# Fitting a nanobody to FlaG

Our target was FlaG from Longimicrobium, annotated as an archaellum component of the FlaF/FlaG flagellin family. The site was a face of beta strands, mixing hydrophobic and charged side chains, with an acidic loop alongside.

The target, possibly one domain of the protein: MKPIVLLSLAAALALAPEARAQISVVSSTIEEHQATPGASYGGTIRVRNTGAARRTAAVSAADYRFLADGRTFYETAGSTPRSNASWIRFSPAQLTLAPGEEATVAYTVSVPAGGAIRGSYWSVLLVETMDPAAVSAVRTGRIGLTPSIRYAVQLATHVGEAERRVALQGARVTGQGRAPALELDILNTGEQADRLELRVDLFNADGAPAGQRASTRGLVYPGSSIHQAFDLRGLAPGTYRAMVTVDTGSDDVFGAEYTLRI

The starting nanobody: QVQLVESGGGMVQPGGSLRLSCAASGFTFSKRFMSWVRRAPGKGPEWVSTIFFGGAFAYYADSVKGRFTISRDNAKNTLYLQMNSLKPEDTALYYCARPRDKFPSRTDFAYWGQGTQVTVSS

Predicted starting complex, target first:
């Protein structure tokens, strides 16, 4: 049992969320690098014990993808087609920190030589606070369910130029009568991970401008998808034309046109 | 390098028609919004119309709506402006323009042609 039972009586008034953030990543959780085949580069991940007790964090590698429906997958490192997990070495794989203590995990990425490597490759380093009860159960052969807090630090390597492409799917108006929104999914169908700039330009039935909405999205990997909702509150009832535009960072623009009823 | 070359201007009487063309090169024409902008004597630039990269949607300034039609032929890298029911107020130098951003714009264009003169007078 964590000391949380005593903390949750007094600390539920003051300290309830602290048990979940014992060892935290305090540096960027997305690290990107443009590289050439055969190059090497390095970086660091900073972690801090924000809890009240000495704790150990474990660092491990996994592959990573996500879908527009909200699902996130952490898969066996090296198992996906564009994994860079086998290119990465890191140290240390465990850290024991006193309260308030900060430390770093250093990593090196060695990009394979050869002409077949192009586009974006990625994986994550998972930083997970080890529960002392779980460590004890493993050592004594007991099995227990112990929740742990996990941070995923994305390590993306971009090699050369490769195809940037997205598909816009499933567009619909939701929330009519209350909080209308234009919702759609955007799938990365290319070979580059891209930070997407999204915009919708709206036109009323007469063709006059009726407003615009914009969104800047984080890094979307090949084969991953995101869900986008554009707020349509404030529009008068009627028919609108919506021009959705996606900027992938290339010279090309991707987009779709929709007719909406509000 | 981006190049835009307008043609098709001339003199017409009020109520007449003209069709402007703009030849584009140096970029992927089918992947960009395109606009017509005009400059009347002694005035600043006035946005006329913008067409979406697929050609199926376009929008217009109130002053030309219903009289002008923008179109594009992506296979020929060409932008068009059909101008009907011309008025003396339409007298201007007409420019083919590409927005600076990859999004629609009425006010910010990075590339312009030299323009083609349209004069409407009796």
């Amino acid at each position: 049992m964590k000391p949380i039972v005593l903390l949750s009586l007094a600390a539920a008034l003051a300290l309830a969320p602290e048990a979940r953030a014992q060892i935290s990543v305090v540096s960027s959780t997305i690290e990107e690098h443009q590289a050439t085949p055969g190059a090497s580069y390095g970086g660091t991940i900073r972690v801090r014990n924000t809890g009240a007790a000495r704790r150990t964090a474990a660092v491990s590698a996994a592959d990573y993808r996500f879908l527009a429906d909200g699902r996130t997958f952490y898969e066996t490192a090296g198992s996906t087609p564009r994994s860079n997990a086998s290119w990465i070495r890191f140290s240390p794989a465990q850290l024991t920190l006193a309260p308030g203590e900060e430390a770093t995990v250093a990593y090196t990425v060695s990009v394979p030589a050869g002409g077949a490597i192009r586009g974006s490759y990625w994986s994550v380093l998972l930083v997970e606070t080890m529960d002392p009860a779980a460590v004890s159960a493993v050592r004594t052969g007991r099995i227990g369910l112990t929740p742990s807090i996990r941070y995923a630090v994305q390590l993306a390597t971009h090699v050369g130029e490769a195809e940037r492409r997205v598909a816009l799917q499933g567009a619909r108006v939701t929330g009519q009568g209350r909080a209308p929104a234009l919702e759609l999914d955007i799938l990365n169908t290319g070979e580059q991970a891209d930070r997407l700039e999204l915009r919708v330009d709206l036109f009323n039935a007469d063709g006059a401008p009726a407003g615009q909405r914009a969104s800047t999205r984080g890094l979307v990997y090949p084969g991953s998808s995101i869900h986008q909702a554009f707020d349509l509150r404030g529009l008068a009832p009627g028919t609108y034309r919506a021009m959705v535009t996606v900027d992938t960072g290339s010279d090309d623009v991707f987009g779709a046109e929709y007719t909406l009823r509000i | 390098q981006v190049q835009l070359v307008e043609s098709g201007g001339g003199m017409v009487q009020p109520g007449g028609s003209l069709r402007l063309s703009c030849a584009a090169s140096g970029f992927t024409f089918s992947k960009r919004f395109m606009s017509w902008v005009r400059r009347a004597p002694g005035k600043g630039p006035e946005w006329v119309s913008t067409i979406f990269f697929g050609g199926a949607f376009a929008y217009y300034a109130d002053s030309v709506k219903g009289r002008f039609t923008i179109s594009r032929d992506n296979a020929k890298n060409t932008l068009y402006l059909q101008m009907n029911s011309l008025k003396p107020e339409d007298t201007a130098l007409y420019y083919c323009a590409r927005p600076r951003d990859k999004f629609p714009s009425r006010t910010d264009f990075a590339y312009w042609g030299q323009g083609t003169q349209v004069t409407v007078s009796s």

Every structure and binding effect here came from computation rather than experiment. I number residues sequentially along each chain, without an antibody scheme. A script made each variant by editing the best binder so far, which I'll call the template.

## The strand face and its neighbors

We began in CDR1 with F33Y, where the binder's Phe33 rested against the target's Thr245. Computationally, the binder carrying F33Y bound favorably compared with the starting template. Tyr33 hydrogen-bonded to Thr245, which probably outweighed a lost contact between binder Phe57 and target Glu257. This variant became the template.

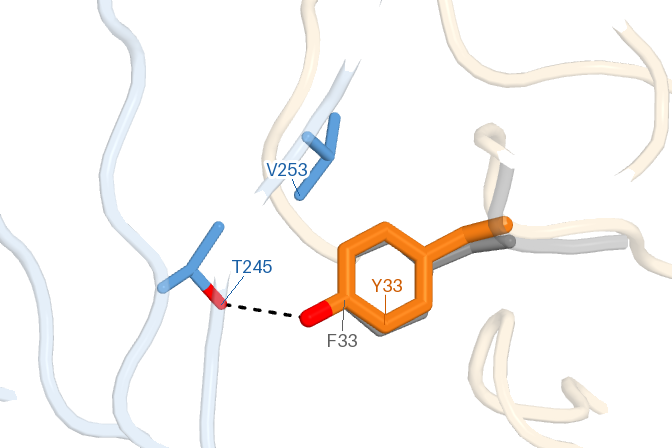
F33Y, with the old side chain in gray, the new one in orange, and target residues Thr245 and Val253 in blue. In every panel, a dashed line is a polar contact in that particular model; the text goes by what most predictions agree on, which may be fewer bonds.

Next came F57K in CDR2, replacing a ring that lay against the target's Phe203, Arg241 and Met243. By prediction, F57K likely made the binder much looser than the template. No reliable pose emerged. Presumably lysine covered this patch poorly and brought positive charge too near Arg241.

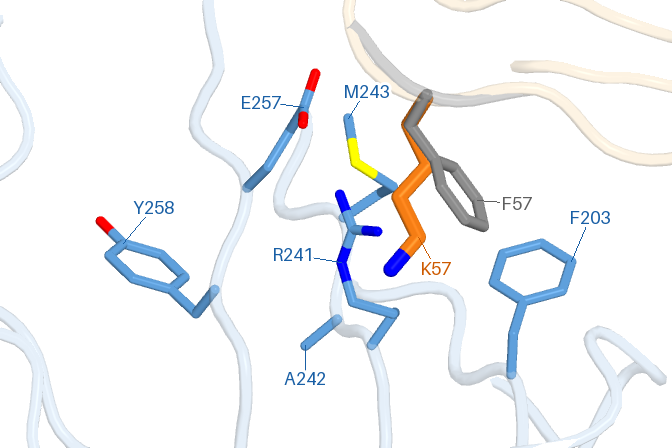
F57K, overlaid on the template's pose, with target Phe203, Arg241, Met243 and Glu257.

Then K31N, Y59E and K102R came together. Lys31 had touched target Asp252 and shared a backbone hydrogen bond with Val253, while Tyr59 leaned on target Phe203. Lys102 had formed a salt bridge with target Asp247 and a hydrogen bond to the backbone of Ser250. This binder was predicted to underperform the template badly. It could not be placed with confidence, and we cannot single out one edit.

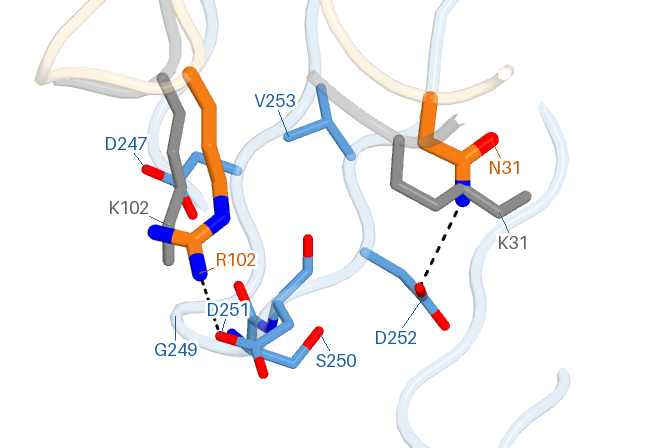
K102R and K31N beside target Asp247 and the loop from Gly249 to Val253.

Another variant combined Y33F, F57L and P104T. Tyr33 had bonded to target Thr245, and Phe57 had covered the patch around target Met243. Pro104, in CDR3, had touched target Asp201 while its backbone hydrogen-bonded to Arg199. Honestly, this mutant looked like a big step backward in the predictions. Its position was uncertain. Losing a hydroxyl, an aromatic ring or proline's stiffness could each have mattered.

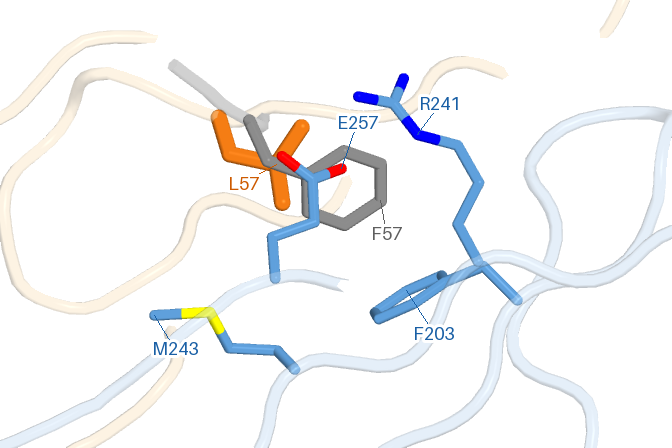
F57L among target Phe203, Arg241, Met243 and Glu257.

## Around the acidic loop

What about K102Y? Besides bonding to the target's Asp247 and Ser250, Lys102 had nestled against its Asp251 and Val253. Computationally, this binder bound very unfavorably compared with the template, and no dependable complex formed. A neutral ring cannot make a salt bridge, and I suspect it also fitted this acidic niche poorly.

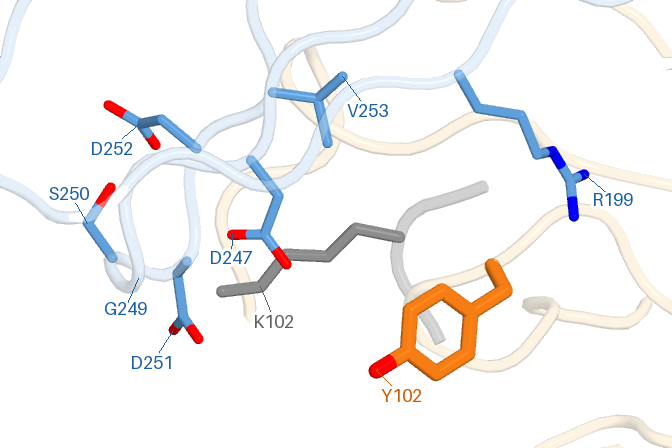
K102Y, overlaid on the template's pose, near target Asp247, Ser250, Asp251 and Val253.

Back in CDR1, T28N replaced a threonine that only grazed target Asp252. In the model, T28N likely made the binder much tighter than the template. Asn28 both hydrogen-bonded to Asp252 and settled against it, perhaps because its amide reached farther than threonine's hydroxyl. The template now carried F33Y and T28N.

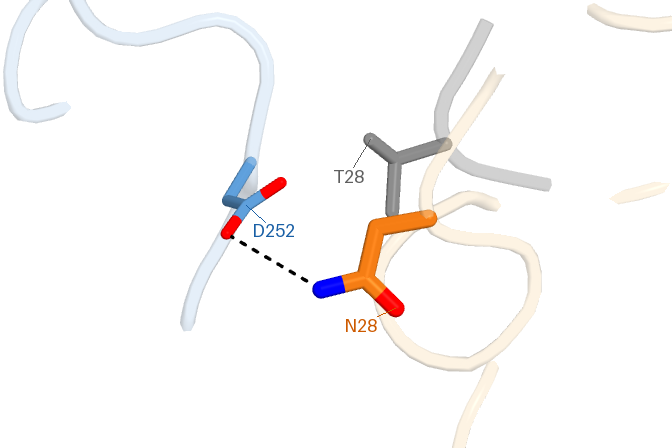
T28N beside target Asp252.

Then came K31I, Y33H and R106V. Lys31 had held the target's Asp252 and Val253, Tyr33 had engaged its Met243 and Thr245, and Arg106 had just brushed its Pro209. The binder with these edits was predicted to fall far short of the template. With no trustworthy pose, I can only suggest that lost positive charge or a shorter ring contributed.

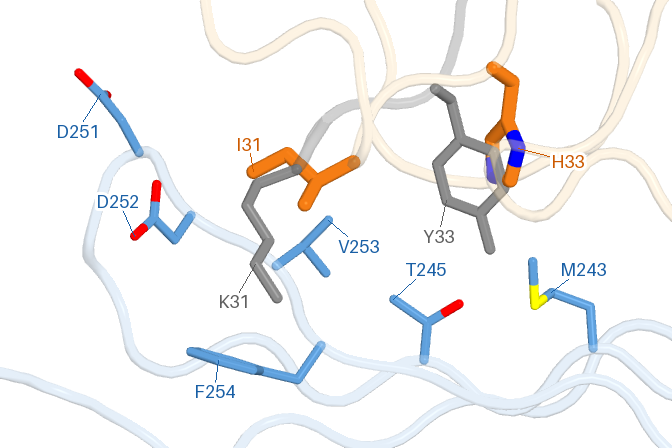
K31I and Y33H with target Met243, Thr245, Asp252 and Val253.

N28T, Y33F and A56R changed the binder's hydrogen-bond partners for target Asp252 and Thr245, plus an alanine that skimmed target Arg241 and Glu257. Frankly, the modelled mutant looked like a major step backward. Its placement was unresolved. Undoing both earlier gains plausibly hurt, though the arginine's share remained unknown.

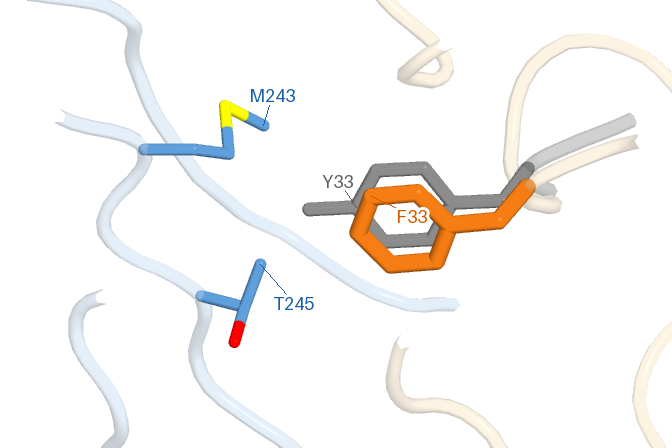
Y33F next to target Met243 and Thr245.

## The strands beneath CDR2 and CDR3

P104L replaced the proline that met the target's Arg199 and Asp201. Computationally, this variant bound far less favorably than the template. Yet Leu104 kept the backbone hydrogen bond to Arg199, still touched Asp201 and also reached target Phe203. The contacts did not explain the loss.

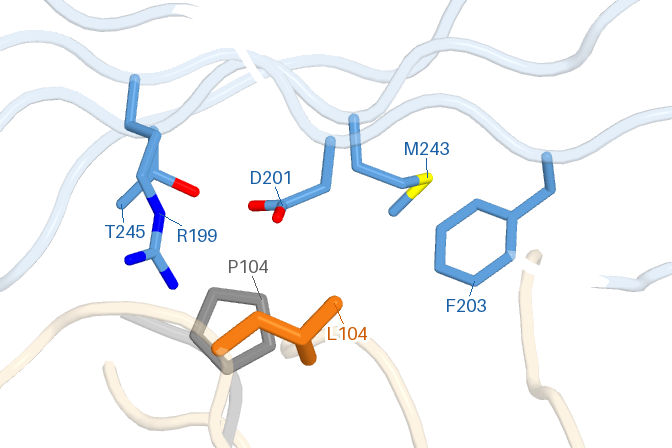
P104L with target Arg199, Asp201 and Phe203.

A56Q lengthened the alanine at the fringe of target Arg241 and Glu257. According to the prediction, A56Q likely made the binder looser than the template. Gln56 touched the same residues just as faintly, offering no clear reason.

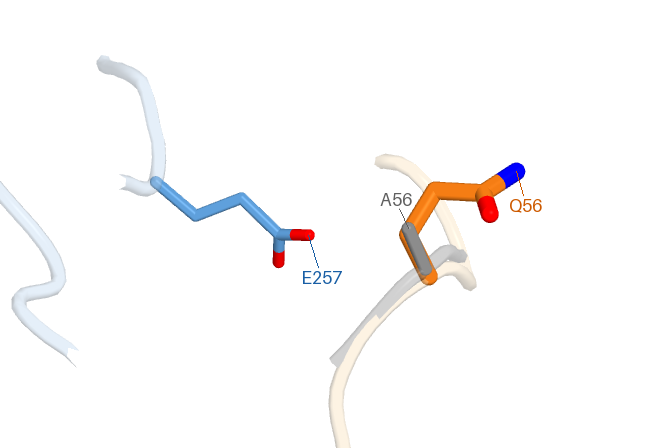
A56Q near target Glu257.

F103D replaced a ring lying across the target's Glu197, Arg199 and Thr245. The binder with F103D was expected to underperform the template by a wide margin, and it found no convincing pose. Aspartate probably gave up broad packing while bringing negative charge near target Glu197 and Asp247.

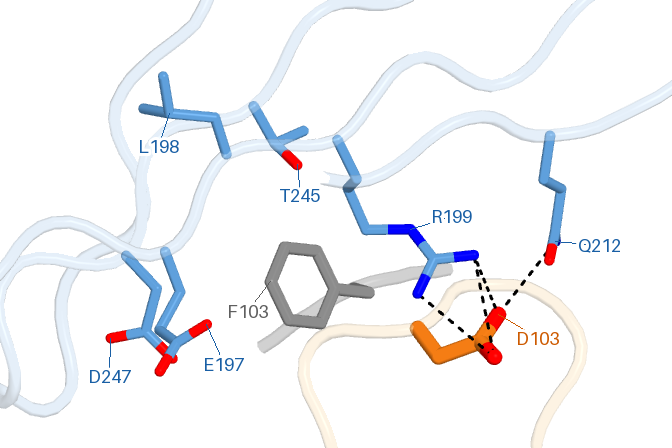
F103D among target Glu197, Arg199, Thr245 and Asp247.

A56Q, Y59D and P104L then arrived together. Ala56 had skimmed the target's Arg241 and Glu257, Tyr59 had rested on its Phe203 and Met243, and Pro104 had met its Arg199 and Asp201. Honestly, this mutant looked like an improvement in the predictions, and all three edits entered the template.

Gln56 remained peripheral, Leu104 kept proline's contacts, and both Asp59 and Leu104 touched target Phe203. Binder Lys102 lost contact with target Asp251. Remember that A56Q and P104L had each fared worse alone. Perhaps a smaller residue at 59 accommodated the leucine, but Y59D was never tried by itself, so the credit belongs to the combination.

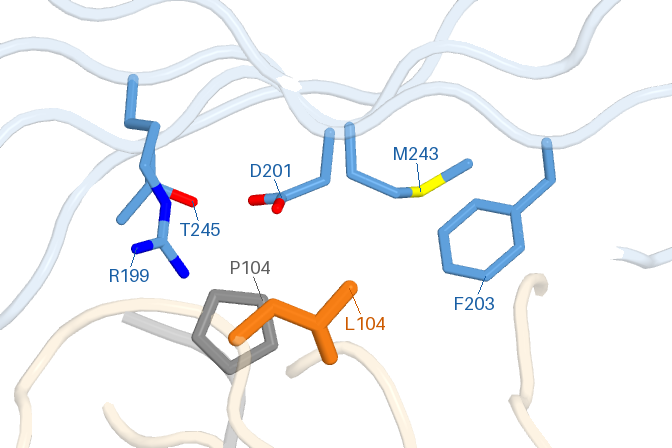
P104L, within the combined variant, with target Arg199, Asp201 and Phe203.

## The rim and the center

N28T, now alone, replaced the asparagine bonded to and pressed against target Asp252. As computed, N28T likely made the binder much looser than the template. Thr28 kept a hydrogen bond but lost the packing, suggesting that asparagine's advantage involved fit as well. Elsewhere, binder Lys31 came near the like-charged target Arg165, and binder Phe52 lost touch with target Glu257.

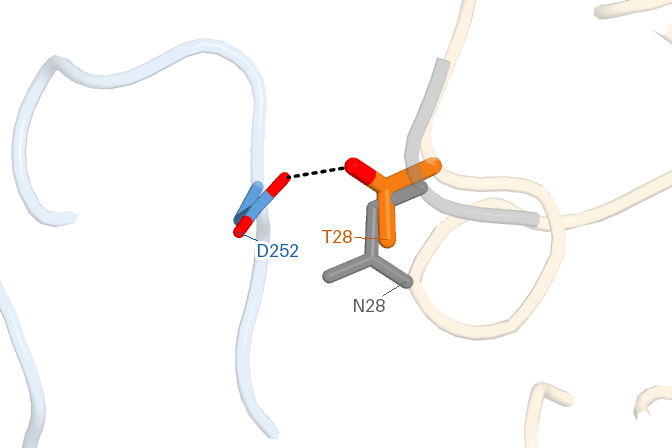
N28T beside target Asp252.

F52L changed a CDR2 ring seated on the target's Met243, Ala256 and Glu257. The binder with F52L was predicted to trail the template badly, with no well-defined pose. Leucine is hydrophobic too, so the ring's size and flatness probably mattered.

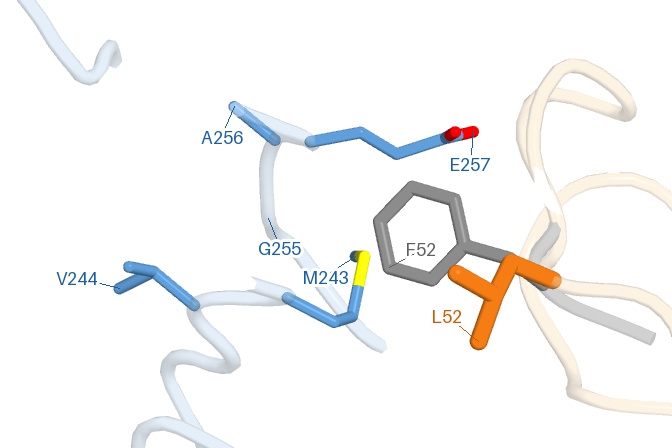
F52L against target Met243, Ala256 and Glu257.

Q56N, D59Y and L104I revisited the glutamine near target Arg241 and Glu257 and the pair sharing target Phe203. Candidly, the computed result looked like a large step backward. All three positions kept their contacts, Ile104 added target Met243, and binder Lys102 regained target Asp251. Crowding between tyrosine and isoleucine was conceivable, but the contacts alone gave no explanation.

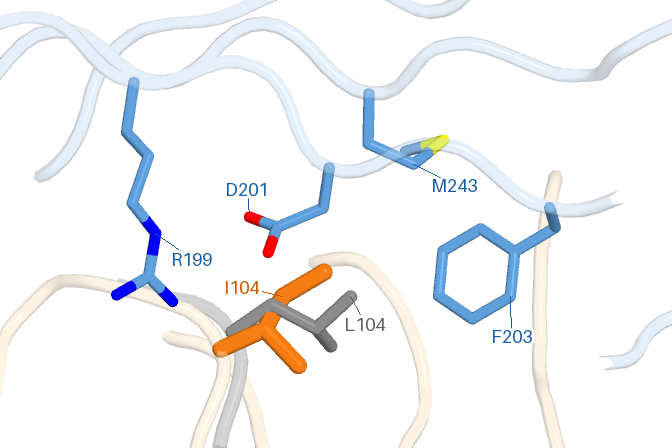
L104I with target Arg199, Asp201, Phe203 and Met243.

R106M replaced an arginine in only glancing contact with target Pro209. Computationally, the binder carrying R106M bound very unfavorably compared with the template and could not be reliably positioned. So light a contact hardly explained that, although positive charge may have helped near this acidic site.

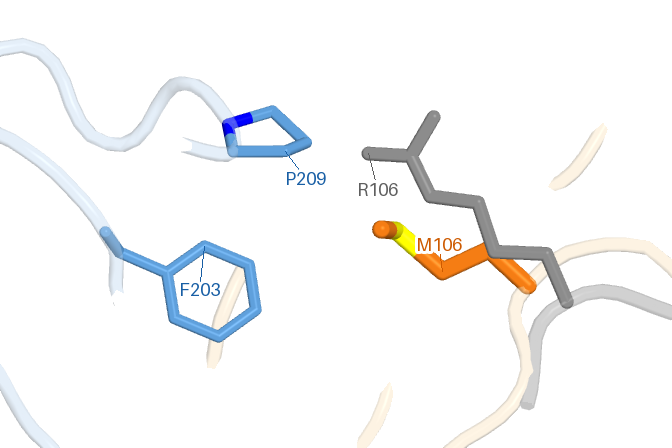
R106M near target Phe203 and Pro209.

## The whole interface

The best design carried T28N, F33Y, A56Q, Y59D and P104L. It was predicted to bind far better than the start, with a confidently modelled interface.

Its sequence: QVQLVESGGGMVQPGGSLRLSCAASGFNFSKRYMSWVRRAPGKGPEWVSTIFFGGQFADYADSVKGRFTISRDNAKNTLYLQMNSLKPEDTALYYCARPRDKFLSRTDFAYWGQGTQVTVSS

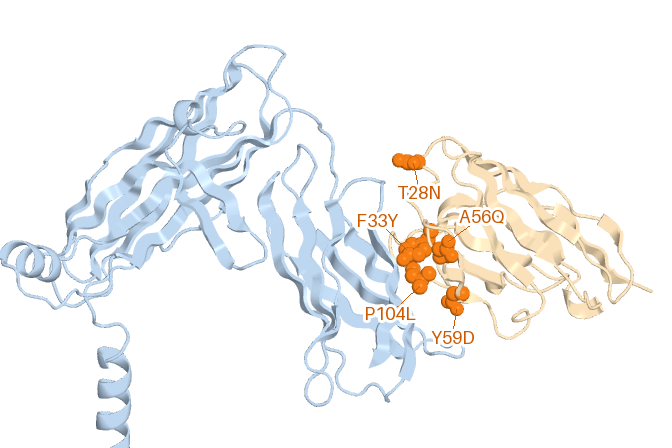
The final complex, with the target in pale blue, the binder in pale orange, and side chains that differ from the start as orange spheres.

So what did this target want? On the strands, the predictions favored binder aromatics: phenylalanine at 52, 57 and 103, and tyrosine at 33 to bond with target Thr245. Around the acidic loop, they favored Asn28 against target Asp252 and Lys102 paired with target Asp247. The binder's Lys31 and Phe53 also met that loop, and its Arg32 and Arg98 formed salt bridges with target Asp251, though none of these was tested individually.

Around target Phe203, the predictions favored the binder's Asp59 and Leu104 as a set with Gln56. They argued against introducing Leu104 or Gln56 alone, trading the central rings for charged or smaller side chains, and removing the positive charge at 102 or 106.